# Shaping a nanobody against RutF

RutF is an FMN reductase, an enzyme that uses NADH to reduce flavin mononucleotide. The site explored here combines a helix bearing arginines and hydrophobic side chains, strands with aromatic and polar residues, and several neighboring loops.

Target sequence: MDISVNHAPHIIPVIDRQAFRDGMSRVGAAVHIITTAGVAGRAGFTATAVTSVSDDPPTVLVCLNRTGRTASVLTENQVFCVNTLAAAHQPLADVFAGRGGLAGEERFGHGEWDSLATGAPALVGALVAFDCRVVDFRPVATHQILIGQVEAVRLGPSQPALLYAERAYRQL

Starting nanobody: EVQLVESGGGLVQPGRSLTLSCAASGFTTSSNYMGWYRQAPGKQRELVAAIDSDGPYYADSVKGRFTISRDNAKNSIYLQMNSLRPEDTALYYCAAEEPIMSLTYWGQGTQVTVSS

Co-folded model of the target and the binder:
């Protein structure tokens, strides 16, 4: 039996990746569009990897692929808005997920956008917009975790939420 | 369901070329992100090249030698590997972003071996 004083594992076996994806497909989650604007331009992407971290101070995190324009633009701008979607926003979620091949500024021709405190685009009519400033980030595997302190919140009309579960959109 | 199938690996001599192909199903190659990663024995999986709507990206170690491209009609991406070196020896994986769940779909991998 290994009695190493640091107790850290030297090798972590990798489980079957399909089993992991199948498990994640059972975890229903709200769908958001994460947006940014600033000196590097505008970018946005659809995501479910968003969660509350703390309410003192109000803090959320977001995960995204660390390769490509969206990650570099967000990292340069240092601000982002979490736009939580209603079921009626499903076509917009598809645009910001890359359906139709639109990139960069073209995506924002869909939906109606303004801003709150940071300048990041905020979706008019979203269930909620959390407008955030990046306070930390950590690269992890293929992705990075962005930690944002919330500078403004806008509640929109109450309506059915857009969810993602079992590899498909759902609503609540 | 998304599936990615790589082909084109093999044994080649240093300085020669190979083209890797990745056929996608359940996923269009015009999505935000697809790419090639590689893993040599005892090393971490590393990015080689990627492509999205804004263009291609390359690891520094392969710039000028490798070219990623996309053929939307065949729902495929390719990696043209020129001037191959022994250190390019690895298992090469096709990858595609699943943007909504922040996950990556992986192919089974295709072996590239560069030796005399």
């Amino acid at each position: 039996m290994d009695i190493s004083v640091n107790h850290a594992p030297h090798i972590i076996p990798v489980i079957d990746r399909q089993a992991f994806r199948d498990g994640m497909s059972r975890v229903g989650a709200a769908v958001h569009i994460i947006t940014t604007a600033g000196v590097a331009g505008r970018a946005g992407f659809t995501a479910t990897a968003v969660t509350s971290v703390s309410d003192d101070p109000p803090t959320v995190l977001v995960c995204l692929n660390r390769t490509g324009r969206t990650a570099s633009v967000l990292t340069e701008n240092q601000v982002f808005c979490v736009n939580t979607l209603a079921a009626a926003h499903q076509p917009l979620a598809d645009v910001f997920a890359g359906r139709g091949g639109l990139a960069g500024e073209e995506r924002f021709g869909h939906g109606e956008w303004d801003s709150l405190a940071t300048g990041a685009p905020a979706l008019v009519g979203a269930l909620v917009a959390f407008d955030c400033r990046v306070v930390d980030f950590r690269p992890v595997a293929t992705h990075q975790i962005l930690i944002g302190q919330v500078e403004a919140v806008r509640l929109g009309p109450s309506q059915p939420a857009l969810l993602y579960a079992e590899r498909a959109y759902r609503q609540l | 369901e998304v599936q990615l199938v790589e082909s084109g690996g093999g044994l080649v001599q240093p300085g020669r070329s190979l083209t890797l192909s990745c056929a996608a199903s359940g996923f269009t190659t015009s999505s935000n992100y697809m790419g090639w990663y590689r893993q040599a024995p005892g090393k971490q999986r590393e990015l080689v090249a990627a492509i999205d709507s804004d263009g291609p990206y390359y690891a520094d170690s392969v710039k000028g030698r490798f070219t990623i491209s996309r053929d939307n009609a065949k729902n495929s991406i390719y990696l043209q590997m020129n001037s191959l070196r022994p250190e390019d020896t690895a298992l090469y994986y096709c990858a595609a972003e699943e943007p909504i769940m922040s996950l990556t779909y992986w192919g089974q991998g295709t072996q590239v071996t560069v030796s005399s």

All structures and outcomes below come from a structure prediction model, so real binding may differ. Numbering runs sequentially along each chain and follows no antibody scheme. RutF residues are marked "target", and all others belong to the nanobody, whose binding loops are CDR1, CDR2 and CDR3. Each step modifies the working design, the best so far, and is compared with it.

## Step 1: N32T, S53K, L103F

Q: N32 hydrogen-bonds to target R107, S53 touches target A103, and L103 rests against target F20, R21 and M24. What happens with N32T, S53K and L103F together?

A: The nanobody is predicted to bind far worse, so the starting design stays. No reliable binding arrangement emerges, leaving the cause unclear.

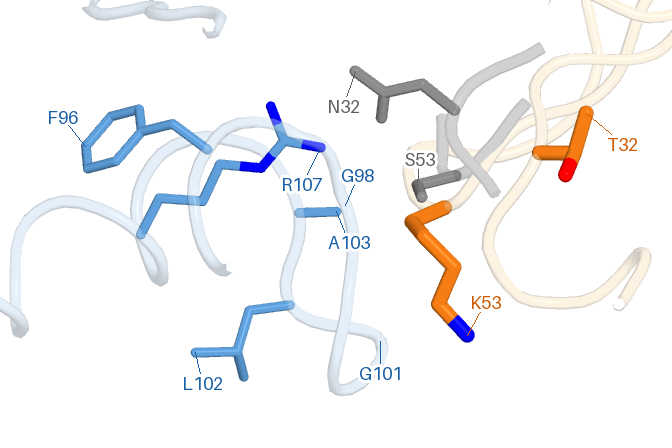
S53K and N32T near target A103 and R107, with old side chains in gray, new ones in orange and target residues in blue. Each close-up shows one of several predicted models, with close polar atoms joined by dashes; the text follows the consensus of the predictions, so the two can differ.

## Step 2: Y105D

Q: In CDR3, Y105 lies against target R21. What does Y105D do?

A: The modelled interaction gets stronger, and Y105D joins the working design. The aspartate forms salt bridges with target R21 and R167, suggesting that negative charge is one way to suit this positive patch. E98 also gains a hydrogen bond to target Y164.

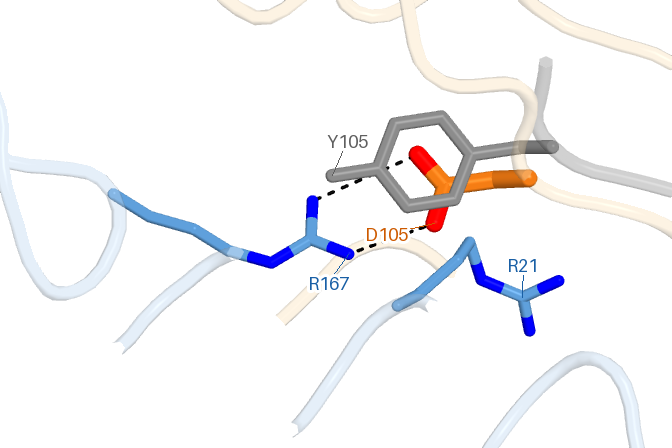
Y105D with target R21 and R167.

## Step 3: M101F

Q: M101 in CDR3 touches target M24 and Y164. How does M101F fare?

A: It is predicted to destabilize the complex and is dropped. Phenylalanine keeps the contact with target M24 but loses target Y164, perhaps because a rigid ring cannot bend into place as methionine does.

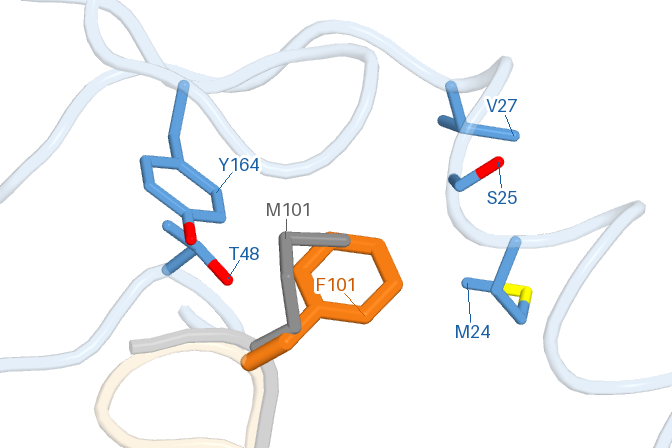
M101F with target M24, S25 and Y164.

## Step 4: P56T

Q: P56 in CDR2 makes no lasting contact with RutF. What comes of P56T?

A: The design is predicted to bind better, so P56T is kept. Threonine makes no lasting contact either, although L103 now touches target R21. Replacing a rigid proline may let the loop settle differently, but the contacts offer no direct explanation.

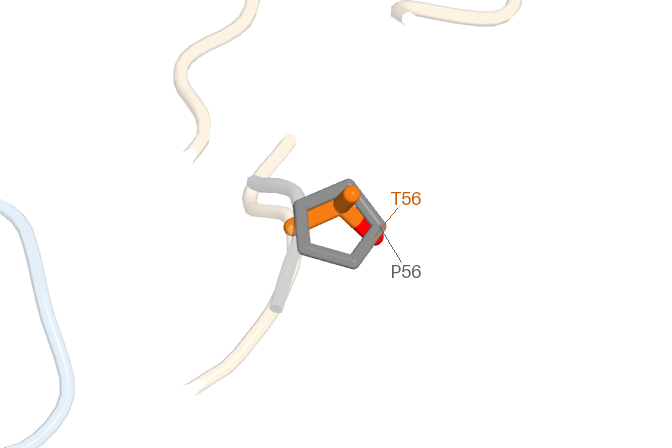
P56T, with no target residue near enough to draw.

## Step 5: S53T, Y57F, E98D

Q: S53 and Y57 hydrogen-bond to the backbone of target L102 and R69, respectively, while E98 now only grazes target Y164 and R167. What follows from S53T, Y57F and E98D?

A: The modelled interaction gets much weaker, and the set is discarded. The nanobody cannot be placed with confidence. Removing the Y57 hydroxyl may contribute, but that change is not isolated.

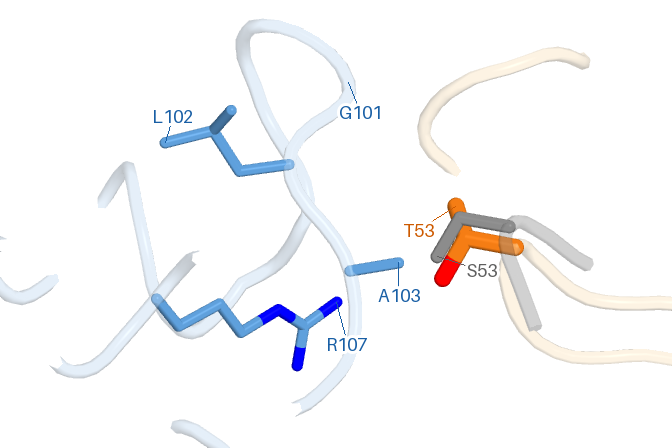
S53T with target G101, L102 and A103.

## Step 6: Y33W, E98D, S102M

Q: Y33 in CDR1 leans on target N65 and T67. In CDR3, E98 brushes target Y164 and R167, and S102 hydrogen-bonds to target H143. What about Y33W, E98D and S102M?

A: They are predicted to destabilize the complex greatly and are left out. W33 hydrogen-bonds to target T67, D98 forms a salt bridge with target R167, and M102 touches target A49, C63, L64 and H143. However, the hydrogen bonds to target H143 disappear, along with some CDR1 and CDR2 contacts. The bulkier side chains may displace the loops.

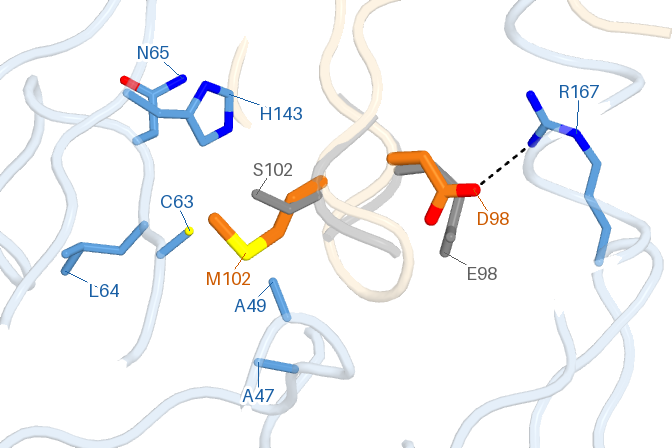
S102M and E98D with target C63, H143 and R167.

## Step 7: S30W, N32H, S53Q

Q: S30 skims target R99, N32 touches target G98, and S53 meets target G101 and L102. What do the larger side chains of S30W, N32H and S53Q bring?

A: This variant is predicted to bind much worse and is set aside. W30 reaches target G101 and Q53 meets target G98, but H32 disengages and S102 loses its hydrogen bonds to target H143. Extra bulk against this target loop may disturb the seating of CDR3.

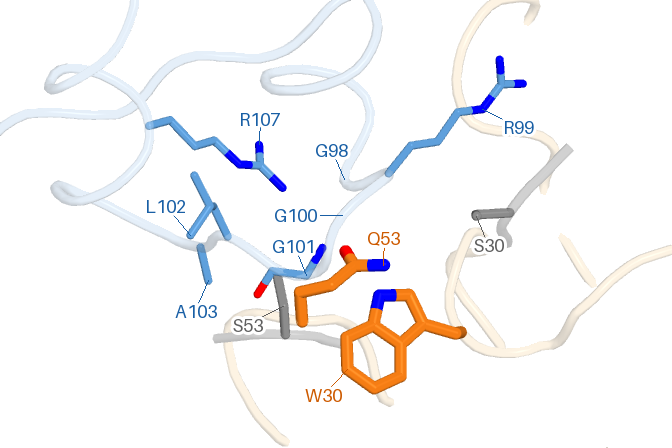
S53Q and S30W with target G98, R99 and G101.

## Step 8: Y33S

Q: Y33 contacts target N65 and T67. What happens when Y33S removes its ring?

A: The modelled interaction becomes far weaker, so Y33 stays. Serine touches only target T67, and the nanobody shifts position. It is probably too short to reach target N65 as well.

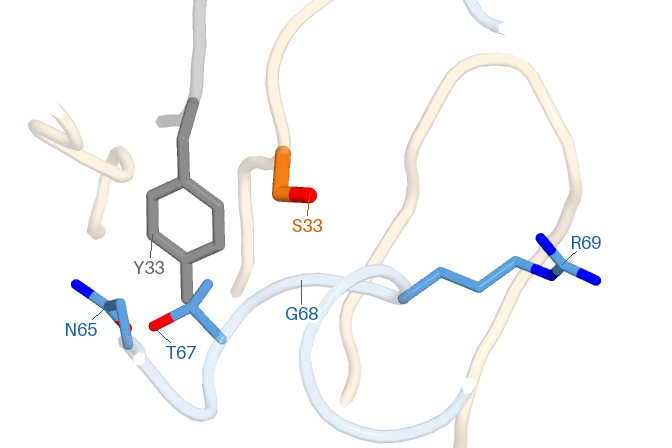
Y33S with target N65 and T67.

## Step 9: Y33P, S53G, D54P

Q: Y33 rests on target N65 and T67, while S53 and D54 hydrogen-bond to the backbone of target L102 and G104, respectively. How do Y33P, S53G and D54P fare?

A: A large destabilization is predicted, and none is retained. The nanobody moves, P33 meets target G68 instead, and positions 53 and 54 lose their hold. Proline and glycine lack polar side chains and alter backbone flexibility, which may reshape these loops.

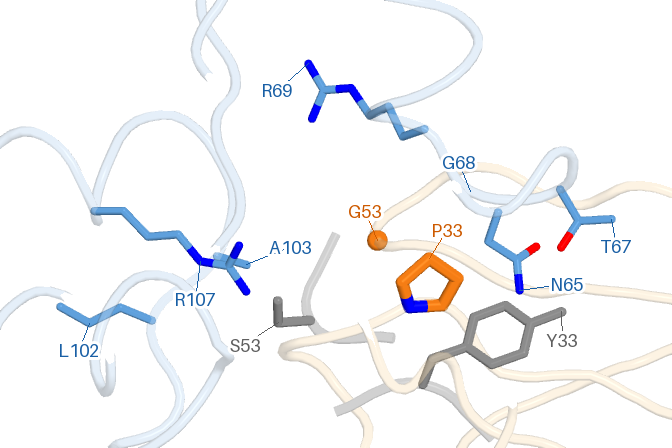
Y33P and S53G with target N65, G68 and L102.

## Step 10: E97K, P99R, D105Y

Q: In CDR3, E97 hydrogen-bonds to target N65, P99 touches target A97, and D105 pairs with target R21 and R167. What is the effect of E97K, P99R and D105Y?

A: Predicted binding is far worse, and the working design stands. No dependable complex emerges. Added positive charge plausibly conflicts with this arginine-rich site, though the individual effects cannot be separated.

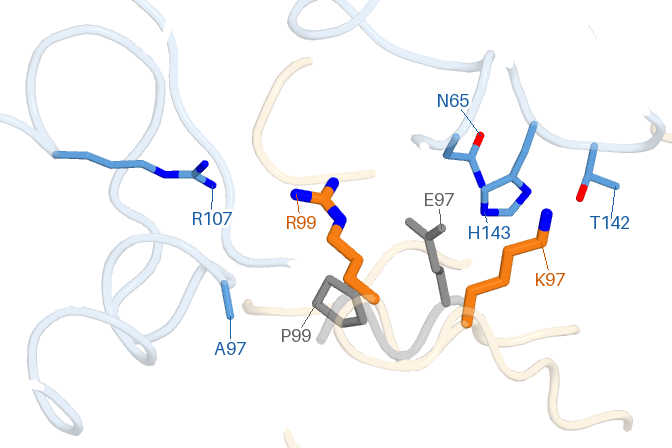
P99R and E97K with target N65, A97 and R107.

## Step 11: N32Y

Q: N32 in CDR1 sits against target G98. What does N32Y change?

A: The modelled interaction gets weaker, so N32 remains. Tyrosine finds no stable partner, and S102 loses its backbone hydrogen bond to target H143. This echoes step 7 and suggests that a ring fits poorly here.

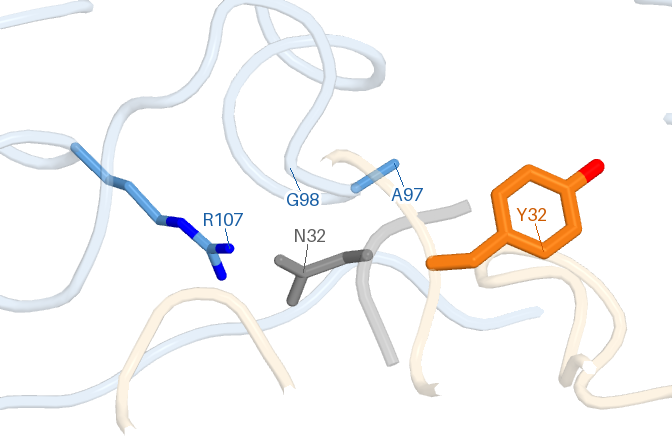
N32Y with target A97, G98 and R107.

## Step 12: Y33L

Q: Y33 spans target N65 and T67. How does Y33L compare?

A: Predicted binding is about the same, and the working design is unchanged. Leucine touches the same target residues. Set beside the serine result, this suggests that the position needs some bulk but not an aromatic ring.

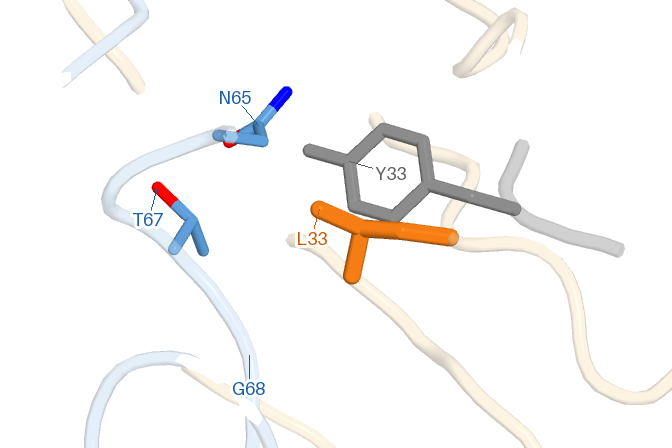
Y33L with target N65, T67 and G68.

## Step 13: E97N

Q: E97 touches and hydrogen-bonds to target N65. What does the shorter, neutral side chain of E97N do?

A: It is predicted to destabilize the complex severely and is not kept. Asparagine hardly reaches target N65, and Y33 loses contact with that residue too. Glutamate's length, its charge or both appear to matter.

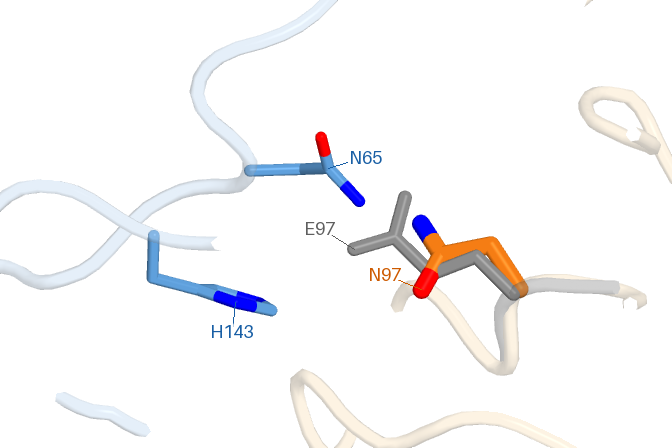
E97N with target N65 and H143.

## Step 14: Y33L, S102T, D105Y

Q: Y33 touches target N65 and T67, S102 hydrogen-bonds to target H143, and D105 forms salt bridges with target R21 and R167. What do Y33L, S102T and D105Y do together?

A: The modelled interaction gets stronger, and all three enter the working design. L33 preserves the tyrosine's contacts. T102 keeps the backbone hydrogen bond to target H143 while nestling against it and target A49, C63 and L64. Y105 gives up the salt bridges to lie against target R21. Better overall packing may be responsible, but no single substitution can take the credit.

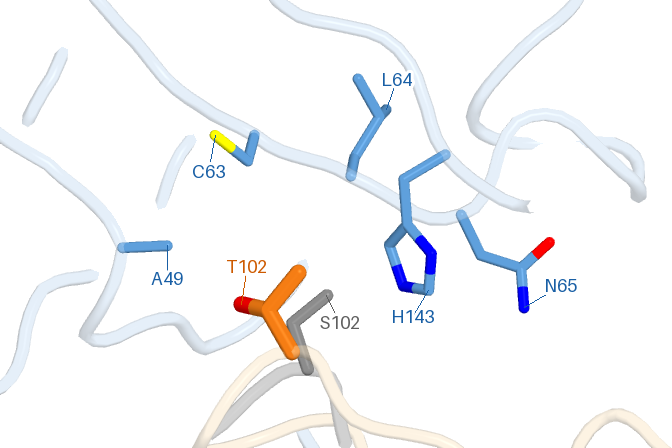
S102T with target A49, C63, L64 and H143.

## Step 15: T102S

Q: T102 fits against target A49, C63, L64 and H143. What if T102S removes its methyl group?

A: The modelled interaction is essentially unchanged, and T102 stays. Serine loses the packing but hydrogen-bonds to target H143 through side chain and backbone, which may compensate. Threonine alone therefore seems unlikely to explain step 14.

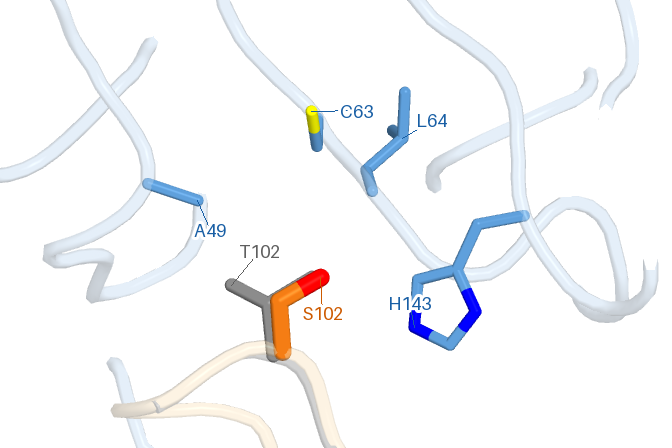
T102S with target A49, C63, L64 and H143.

## Step 16: Y57P

Q: Y57 in CDR2 covers target G68 and hydrogen-bonds to the backbone of target R69. What results from Y57P?

A: The nanobody is predicted to bind worse, so Y57 is retained. Proline still touches target G68 but lacks the hydrogen bond, a likely cost that new contacts elsewhere do not offset.

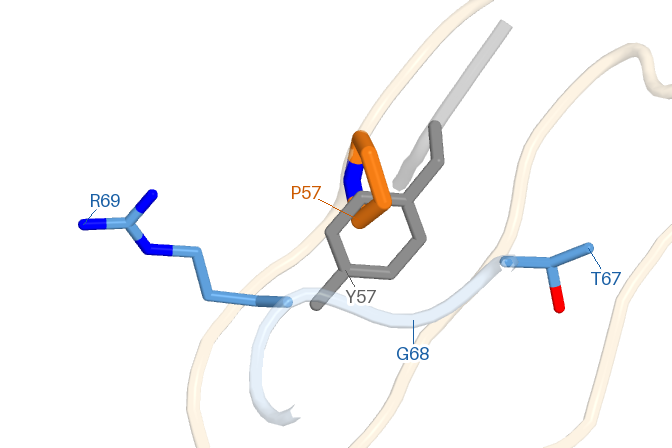
Y57P with target T67, G68 and R69.

## Step 17: M101R, T102H, L103F

Q: M101 now touches target S25 and Y164; T102 meets target A49, C63, L64 and H143; and L103 lies on target F20, R21 and M24. How do M101R, T102H and L103F fare?

A: The set is predicted to destabilize the complex and is dropped. R101 hydrogen-bonds to the backbone of target M24, V27 and Y164, and F103 keeps leucine's partners. H102 retains the backbone bond to target H143 but trades its packing for contacts with target T46 and A47, while P99 leaves target A97. Burying larger polar groups may cost more than the new bonds return.

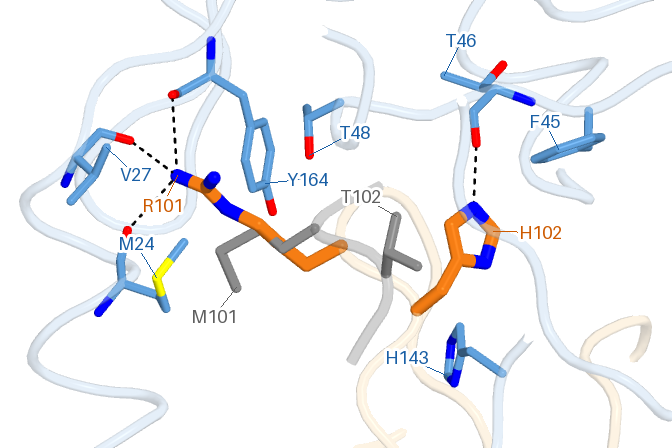
M101R and T102H with target M24, T46, H143 and Y164.

## Step 18: S31T, Y57H, T104A

Q: S31 has no regular partner, Y57 engages target G68 and R69, and the T104 backbone hydrogen-bonds to target R21. What happens with S31T, Y57H and T104A?

A: The modelled interaction gets much weaker, and none is adopted. T31 remains free and A104 keeps the backbone bond, but H57 loses its contacts and T102 no longer packs against target H143. Losing Y57 is a plausible cause, though it is not tested alone here.

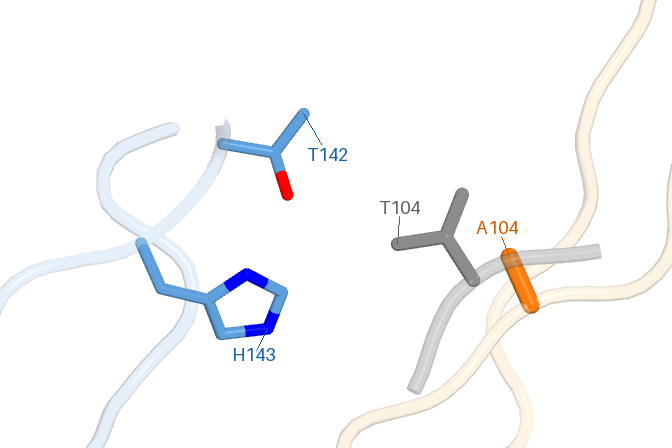
T104A with target T142 and H143.

## The final design: Y33L, P56T, S102T

The best design comes from step 14 and is predicted to bind far better than the start, with a confidently modelled interface. It carries Y33L, P56T and S102T, and position 105 is back to tyrosine.

Final sequence: EVQLVESGGGLVQPGRSLTLSCAASGFTTSSNLMGWYRQAPGKQRELVAAIDSDGTYYADSVKGRFTISRDNAKNSIYLQMNSLRPEDTALYYCAAEEPIMTLTYWGQGTQVTVSS

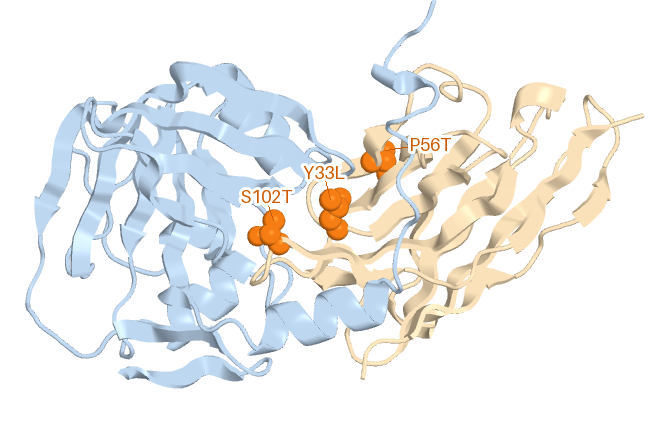
The final complex, with RutF in pale blue, the nanobody in pale orange, and the side chains changed by Y33L, P56T and S102T as orange spheres.

## What RutF wants from a binder

The predictions favor a largely hydrophobic CDR3 held by backbone hydrogen bonds. I100, never varied, bonds through its backbone to target T48 and touches target A97, Y164 and Y169. Flexible M101 suits target Y164, and L103 covers target F20, R21 and M24. Position 102 does best with a small serine or threonine beside target H143. Position 105 can meet target R21 with aspartate or tyrosine, and the preference seems to depend on the other residues present.

Around target N65 to R69, the predictions favor glutamate at 97, leucine or tyrosine at 33, and tyrosine at 57. Threonine is preferred to proline at 56, despite making no lasting contact.

They disfavor rings at 32 and 101, serine at 33, proline at 57 and asparagine at 97. Combined substitutions also hint against bulk at 53 or 102 and extra positive charge in CDR3. New contacts alone are a poor guide, since several variants gain them and are still predicted to bind worse.